The target is a HAD hydrolase: MSEDSSDWVGVDFDSTLAYLDEWQGKFHLGKPIPAMVAFVRSLLEQGKEVRVMTARVCPDPDYTEEELEEIHRLIEDWTEEHIGTRLSATCMKDRYMIALFDDKAFHVTPNTGIVHIPEDE

The starting antibody Fv, with VH and VL each numbered sequentially: VH: EVQLVQSGAEVKKPGASVKVSCKASGYTFTDHYMHWVRQAPGQGLEWIGGIEPKEGFIIYRRKFQGRVTMTADTSTSTVYMELSSLRSEDTAVYYCAREDKYSLDYWGQGTLVTVSS VL: DVQVTQSPSSLSASVGDRVTITCRSSQSHSSKSASKFLSWYLHKPGKAPQLLIYEASKRASGVPDRFSGSGSGTDFTLTISSLQPEDFATYYCMQYFLHILTFGQGTKVEIK

Here is the predicted structure of the unmutated complex.
């Protein structure tokens, strides 16, 4: 075992892996962002497990189980088509997520309460 | 053989910007990330960021976000780093370095940037 | 943030001495593969840094066999078995994580 079998890297979908200009429904997935697709491919080449970390697959009272299954399938198909590897989607992080790439995340310096907010531009 | 040739020394006033170039030769430019590392007088090596030159994926060290811009020109096999809003503490030698095997195997000769009033 | 701490910060040694420099990561991101992502560099004033050791223990091309690297997990060591006059320089370890690079603070080796 030269890499950790339980660990995974989370990558958000909308506005991170795929363009999102305006919401066109839960079954519509945007076009791939080439730089992020290349980055994910490089992580896979390093032997990292990558999962799509997205609210799209979160259980919702307004969604049937069939709809959630379809959303999972659409994301998996999208990653196979554009990344070349079928990636799992999840809306939950667990203790084995070692990094997260997300357009809505801010970094917190551990154990300090210091939040790092990017400057404008 | 792999060569990374950087642009020449720069003298700048506080508040100005500097753009340093790094021209690569001797390998397939688009197969390797390129990184920028600096060393201020009396200080250690400090990573600034890296760029994937084919698709343009970029990572900046948080300290430099908002002041640094990295670009790559595949037609000339050249990477650029622009640092804005310069301060005296940005005085340093700036290096480009090629990523291979999770390390930096080839380095440019360095570009001295001096920021003085 | 990952921090990488070298020890000692500086040392004085004589030609022929065995020198040991250590490097410790404050955060193990899946420590079992960490050796693949640790490298060592030599830096002299006025010159570009030079890769010495990659993947914790593999010597880069042209690097004399007096330089060796070892370690795993969070603790790594660079050893110079018999210090030569040209070896006095500053040495850096670097940890690689998802194309993010973190250098140790450096160890300055001076000749007595």
């Amino acid at each position: 075992m030269s890499e950790d079998s339980s660990d995974w890297v989370g990558v958000d979908f909308d506005s991170t892996l795929a363009y999102l200009d305006e919401w066109q429904g839960k079954f519509h997935l945007g076009k791939p962002i080439p730089a992020m697709v290349a980055f994910v491919r490089s992580l896979l080449e390093q032997g990292k497990e990558v999962r799509v970390m997205t609210a799209r697959v979160c259980p919702d009272p307004d969604y049937t189980e069939e709809e959630l299954e379809e959303i999972h399938r659409l994301i998996e198909d999208w990653t196979e088509e554009h990344i070349g590897t079928r990636l799992s989607a999840t809306c939950m992080k667990d203790r084995y997520m070692i990094a997260l790439f997300d357009d809505k995340a801010f970094h917190v310096t551990p154990n300090t309460g210091i939040v790092h907010i990017p400057e404008d531009e | 053989e792999v060569q990374l040739v950087q642009s020449g020394a720069e003298v700048k006033k506080p508040g100005a910007s500097v753009k340093v170039s790094c021209k690569a030769s001797g390998y397939t430019f688009t197969d390797h990330y390129m990184h920028w590392v600096r060393q201020a007088p009396g200080q250690g090596l400090e990573w600034i960021g890296g760029i994937e030159p084919k698709e343009g994926f970029i990572i900046y060290r948080r300290k430099f976000q908002g002041r640094v811009t990295m670009t790559a020109d595949t037609s000339t096999s050249t990477v650029y780093m622009e640092l804005s809003s310069l301060r005296s503490e940005d005085t340093a030698v700036y290096y480009c370095a090629r990523e291979d095997k999770y390390s930096l195997d080839y380095w440019g000769q360095g570009t001295l940037v001096t920021v003085s009033s | 943030d990952v921090q990488v701490t070298q020890s000692p910060s500086s040392l004085s040694a004589s030609v022929g001495d065995r020198v040991t420099i250590t490097c410790r990561s404050s955060q193990s991101h899946s420590s079992k593969s960490a050796s693949k992502f640790l490298s060592w560099y030599l830096h002299k004033p006025g010159k570009a840094p030079q890769l010495l050791i990659y993947e914790a223990s593999k010597r880069a091309s042209g690097v004399p066999d007096r330089f060796s690297g070892s370690g795993s997990g969070t603790d790594f060591t660079l050893t110079i078995s018999s210090l030569q006059p040209e070896d006095f320089a500053t040495y850096y370890c670097m940890q690689y994580f998802l194309h993010i690079l973190t250098f140790g603070q450096g160890t300055k080796v001076e000749i007595k």

All structures and binding outcomes here are computed predictions, not measurements.

The first mutant, VL K32P, would seem to leave predicted affinity far lower than that of the starting design, our initial reference. This CDR-L1 lysine only grazes target S2 and D4, yet with proline the complex cannot be modelled reliably. Such faint contacts hardly explain the drop; proline may restrict the loop's backbone unfavorably.

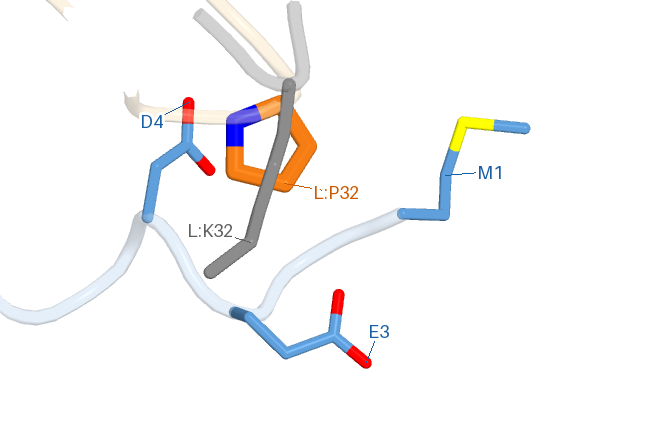
VL K32P near target M1, E3 and D4, with the old side chain in gray, the new one in orange and target residues in blue. Each close-up shows one of several predicted models, with close polar atoms joined by dashes; a bond that most other predictions lack is treated as absent in the text.

What VL L98F does, basically, is sharply reduce predicted binding. The CDR-L3 leucine nestles against target V9, L43, K48 and F101, a mostly hydrophobic patch. Phenylalanine gives no dependable binding mode, perhaps because its rigid ring is too bulky there.

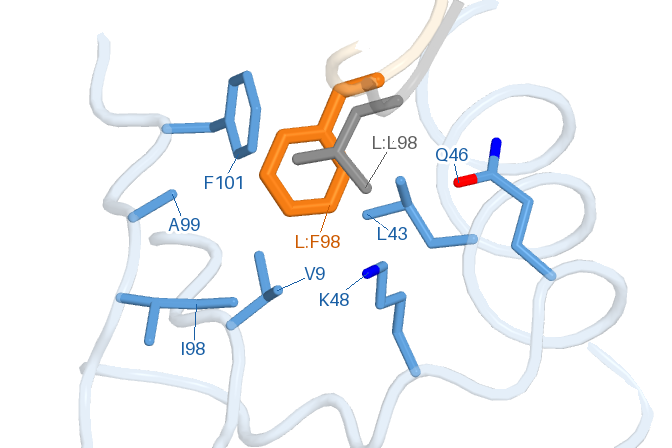
VL L98F among target V9, L43, Q46, K48, I98, A99 and F101.

The computed binding call for VH E55D/Y102R is a large loss. In the reference, VH E55 in CDR-H2 rests on target P34 and A38, and VH Y102 in CDR-H3 on target Q46. The mutant has no convincing placement. Shortening the acid or trading the ring for a positive charge could each cost packing, but their effects can't be separated.

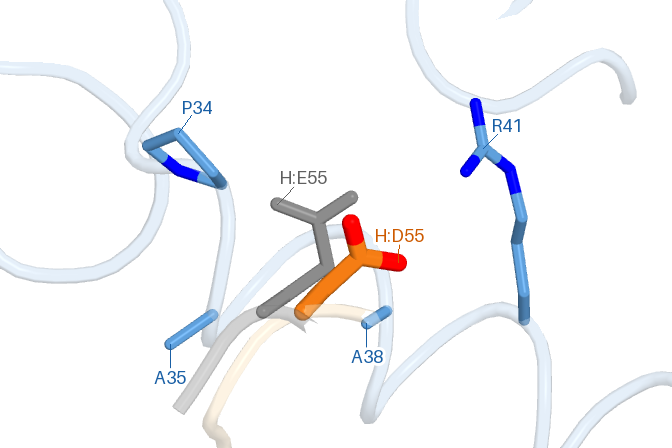
VH E55D beside target P34, A35, A38 and R41.

When introduced into this binder, VH H32Y/VL K36P improves predicted binding, and the pair becomes the reference. VH position 32 in CDR-H1 has no stable target contact with either side chain. VL K36 in CDR-L1 brushes target Q46, which the proline doesn't, and VL H99 loses its hydrogen bond to that glutamine. The contacts don't explain the gain, and neither mutation can be credited alone.

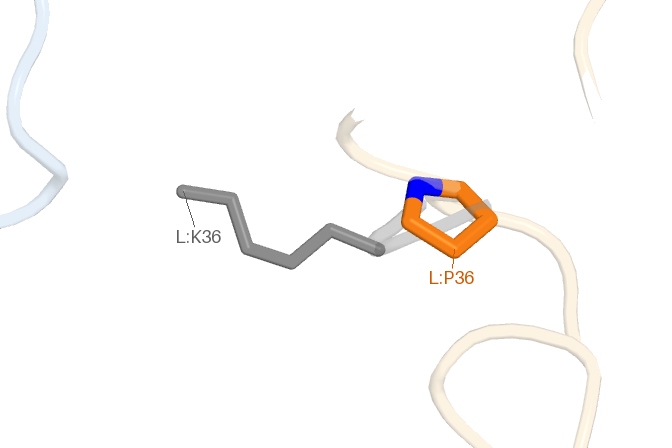
VL K36P, with the old binder overlaid on the new pose and no target residue near enough to draw.

Against the target, VH P53L performs better than the reference in the model and is carried forward. Neither residue at this CDR-H2 position holds a target contact. Elsewhere, VH F57 shifts from target M36 to A38, VH I59 meets target F39, and VL F37 meets target Q46. Meanwhile VL Y96 loses its hydrogen bond to target Q46, and VL F97 leaves target A99. The benefit looks indirect, possibly from letting the loop settle differently.

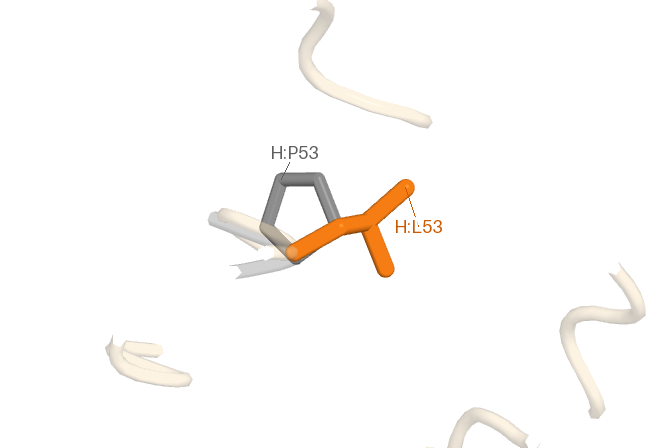
VH P53L, with no target residue within drawing range.

The VL K32N/F97G mutant is expected to bind far less avidly than the reference. By now VL K32 lies against target S6, while VL F97 in CDR-L3 covers target I98. With both replaced, no trustworthy complex emerges. Glycine removes a hydrophobic contact and loosens the backbone, a plausible cause, though the asparagine may contribute.

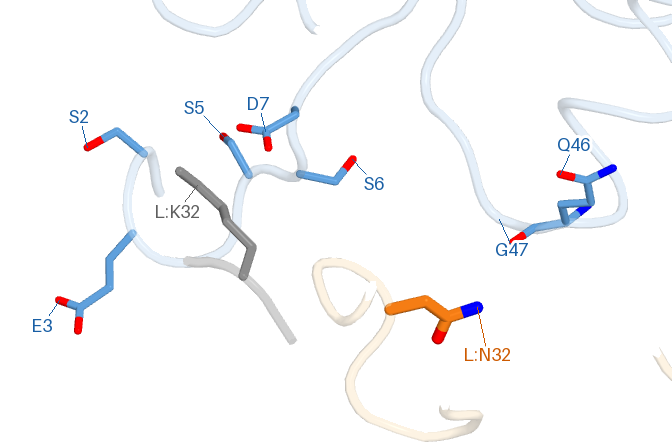
VL K32N overlaid on the earlier design's pose, near target residues including S5, S6, D7 and Q46.

It would seem that VL H99T leaves predicted affinity higher, so it joins the reference. Just before the mutation, this CDR-L3 histidine leans on target F39 and hydrogen-bonds to target S42 and, once again, Q46. Threonine keeps only the Q46 bond. VL Y96 now packs against target Q46, VH F57 returns from target A38 to M36, and VH I59 leaves target F39. A compact polar group may fit this helix face better, despite touching less of it.

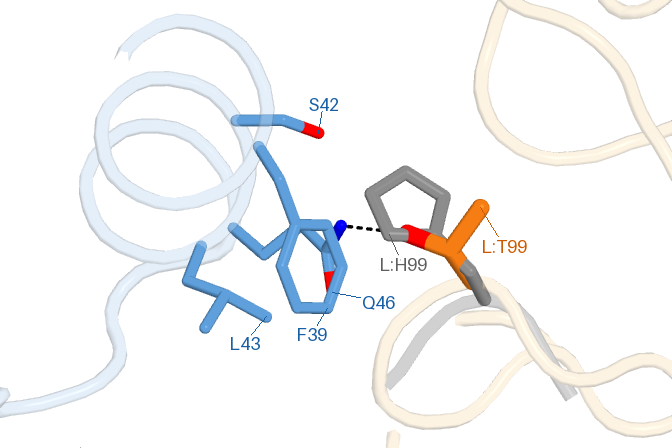
VL H99T facing target F39, S42, L43 and Q46.

What VL L98W does is greatly reduce modelled binding. Tryptophan retains leucine's contacts with target V9, L43 and K48 and its backbone hydrogen bond to target Q46, and also reaches target I98 and A99. However, VL F97 loses target I98, VH F57 moves from target M36 to A38, and VH I59 regains target F39. As with phenylalanine, the ring may be too large, here displacing a neighbor.

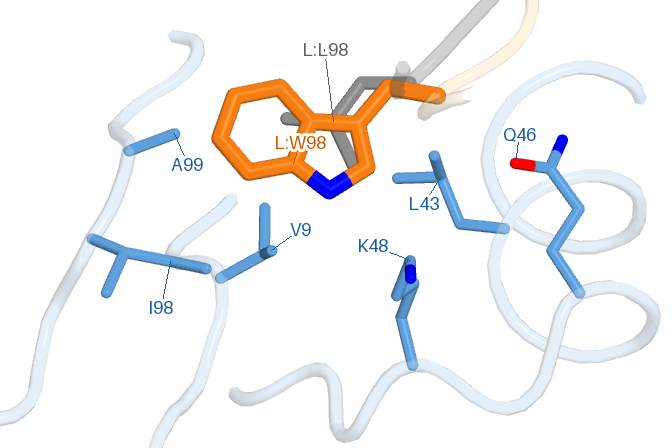
VL L98W among target V9, L43, Q46, K48, I98 and A99.

For VL K32R/F37T, the predicted binding call is a loss. VL K32 has no lasting contact in this reference, and arginine only skims target S5 and G47. Threonine gives up the packing of VL F37, also in CDR-L1, against target Q46, while VH Y102 gains a hydrogen bond to the backbone of target E45. Losing the ring may be the cost, but neither mutation is tested alone.

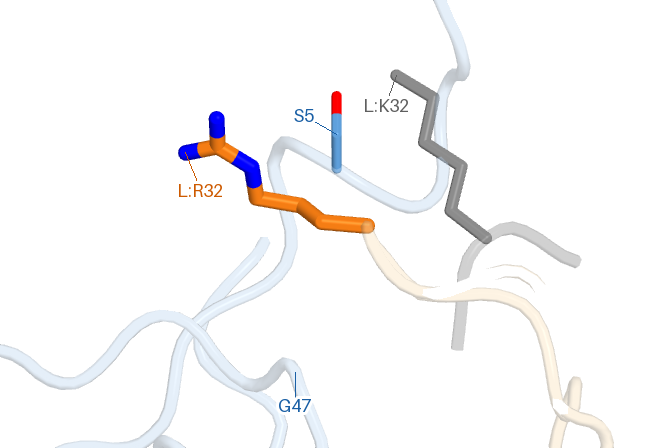
VL K32R near target S5 and G47, with the old binder overlaid on the new pose.

Introduced into the reference, VL T99I impairs predicted binding. Isoleucine is branched like threonine but lacks the hydroxyl, and it exchanges the hydrogen bond to target Q46 for contact with target F39. VL Y96 also comes off target Q46. A new hydrogen bond from VH Y33 to target S42 and packing of VH E52 on target A38 apparently don't compensate, suggesting that the glutamine matters more.

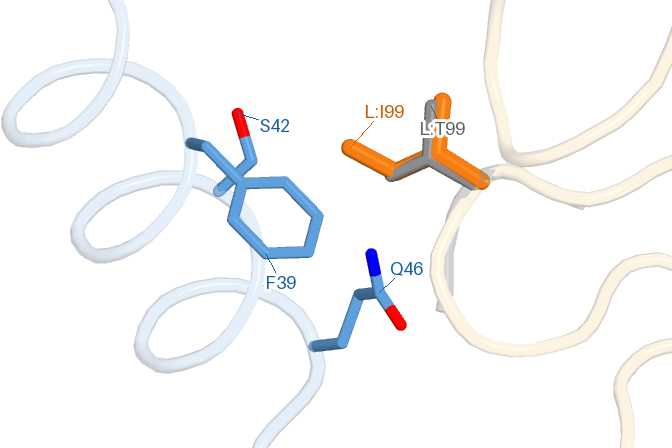
VL T99I beside target F39, S42 and Q46.

The VH F57Y mutant is predicted to perform worse than the reference. The CDR-H2 phenylalanine sits on target A35, M36 and F39, a nonpolar stretch of helix. Tyrosine swaps target M36 for A38 and hydrogen-bonds to target S42, as does VH Y33, while VH I59 picks up target F39. The added bonds may not repay the cost of stripping water from the hydroxyl and repositioning the ring.

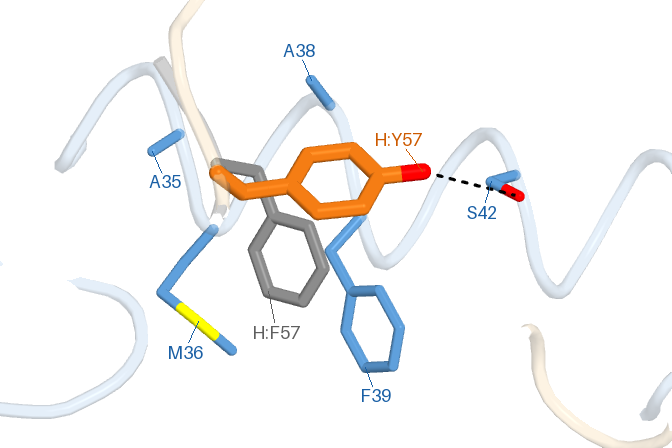
VH F57Y against target A35, M36, A38, F39 and S42.

Going by the model, VL F97L is likely to bind less avidly than the reference. Phenylalanine presses on target I98, whereas leucine only brushes target Q46 and K48. VH Y102 gains a hydrogen bond to the backbone of target E45, but that doesn't appear to make up for the ring's lost reach.

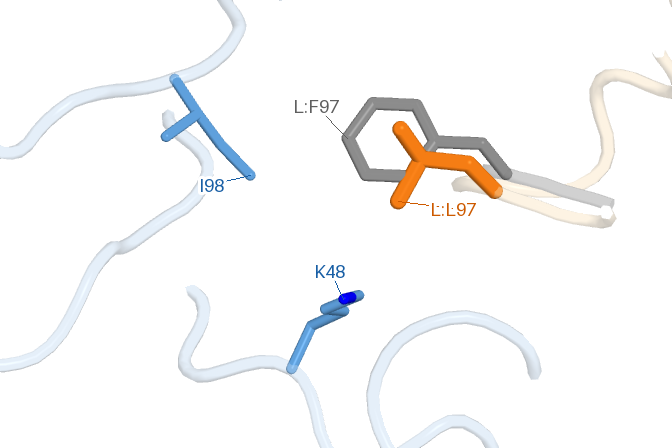
VL F97L near target K48 and I98.

VL L98T would seem to leave computed affinity far lower. Leucine's fit against target V9, L43 and K48, with its backbone bond to target Q46, gives way to a complex too uncertain to interpret. Threonine is probably too short and polar. Alongside the aromatic mutants, this suggests that both size and hydrophobicity matter here.

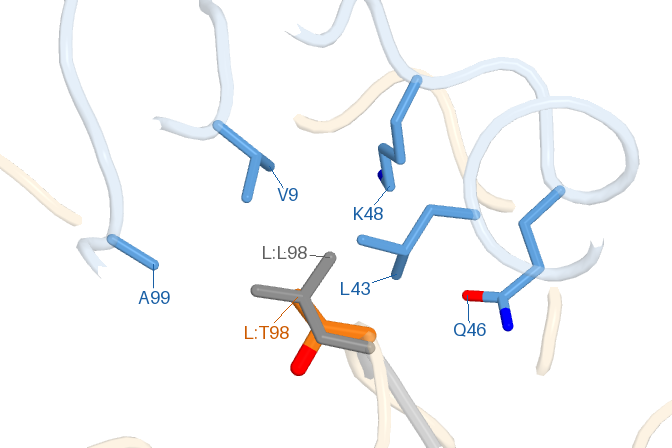
VL L98T overlaid on the earlier design's pose, among target V9, L43, Q46, K48 and A99.

What VL F97M does, basically, is reduce predicted binding. Methionine settles on target K48 instead of I98, while VH F57 moves from target M36 to A38 and VH I59 meets target F39. Like leucine, it is hydrophobic but misses target I98, so the ring's shape seems to count.

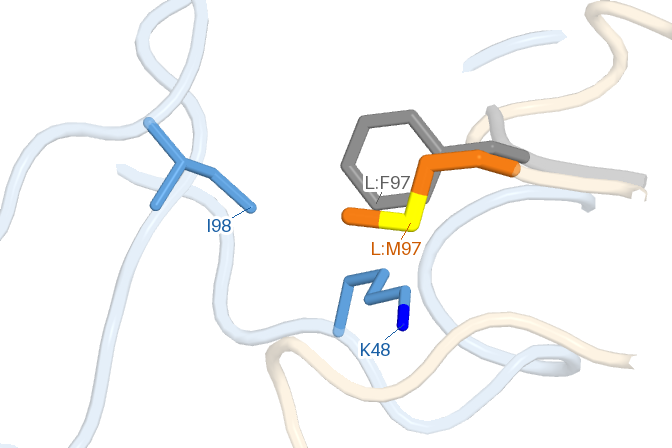
VL F97M beside target K48 and I98.

The best design overall carries VH H32Y/P53L and VL K36P/H99T, and is predicted to bind far better than the start, with a confidently modelled interface: VH: EVQLVQSGAEVKKPGASVKVSCKASGYTFTDYYMHWVRQAPGQGLEWIGGIELKEGFIIYRRKFQGRVTMTADTSTSTVYMELSSLRSEDTAVYYCAREDKYSLDYWGQGTLVTVSS VL: DVQVTQSPSSLSASVGDRVTITCRSSQSHSSKSASPFLSWYLHKPGKAPQLLIYEASKRASGVPDRFSGSGSGTDFTLTISSLQPEDFATYYCMQYFLTILTFGQGTKVEIK

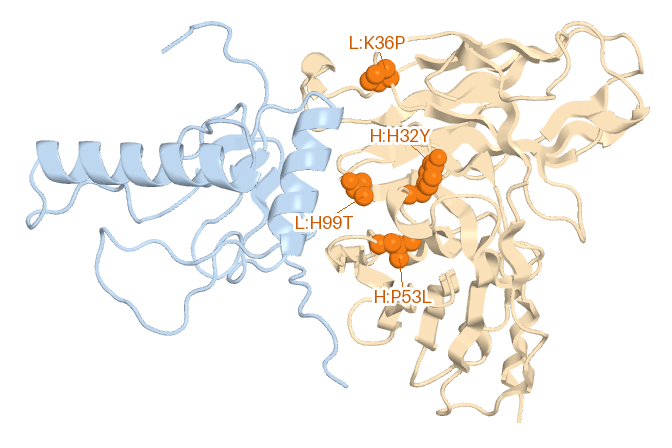
The whole final complex, with the target in pale blue, the binder in pale orange and side chains that differ from the start as orange spheres.

For this target, the predictions favor a closely fitted CDR-L3: phenylalanine at VL 97 for target I98, leucine at VL 98 for the patch of target V9, L43 and K48, and a small hydrogen-bonding threonine at VL 99 for target Q46. That glutamine is also surrounded by VL F37, VL Y96 and VH Y102, so these aromatics look worth keeping. Phenylalanine is preferred to tyrosine at VH 57, over target A35, M36 and F39. The remaining contacts come from VH E55 on target P34 and A38, and from two untested framework residues, VH R62 on target H107 and H116 and VH Q65 on target P118.

The predictions disfavor aromatic or small polar residues at VL 98, removing the ring at VL 97, losing the hydrogen bond at VL 99, and proline at VL 32. They don't reward extra contacts as such, and they can favor loop mutations that make no steady contact with the target, as VH P53L shows.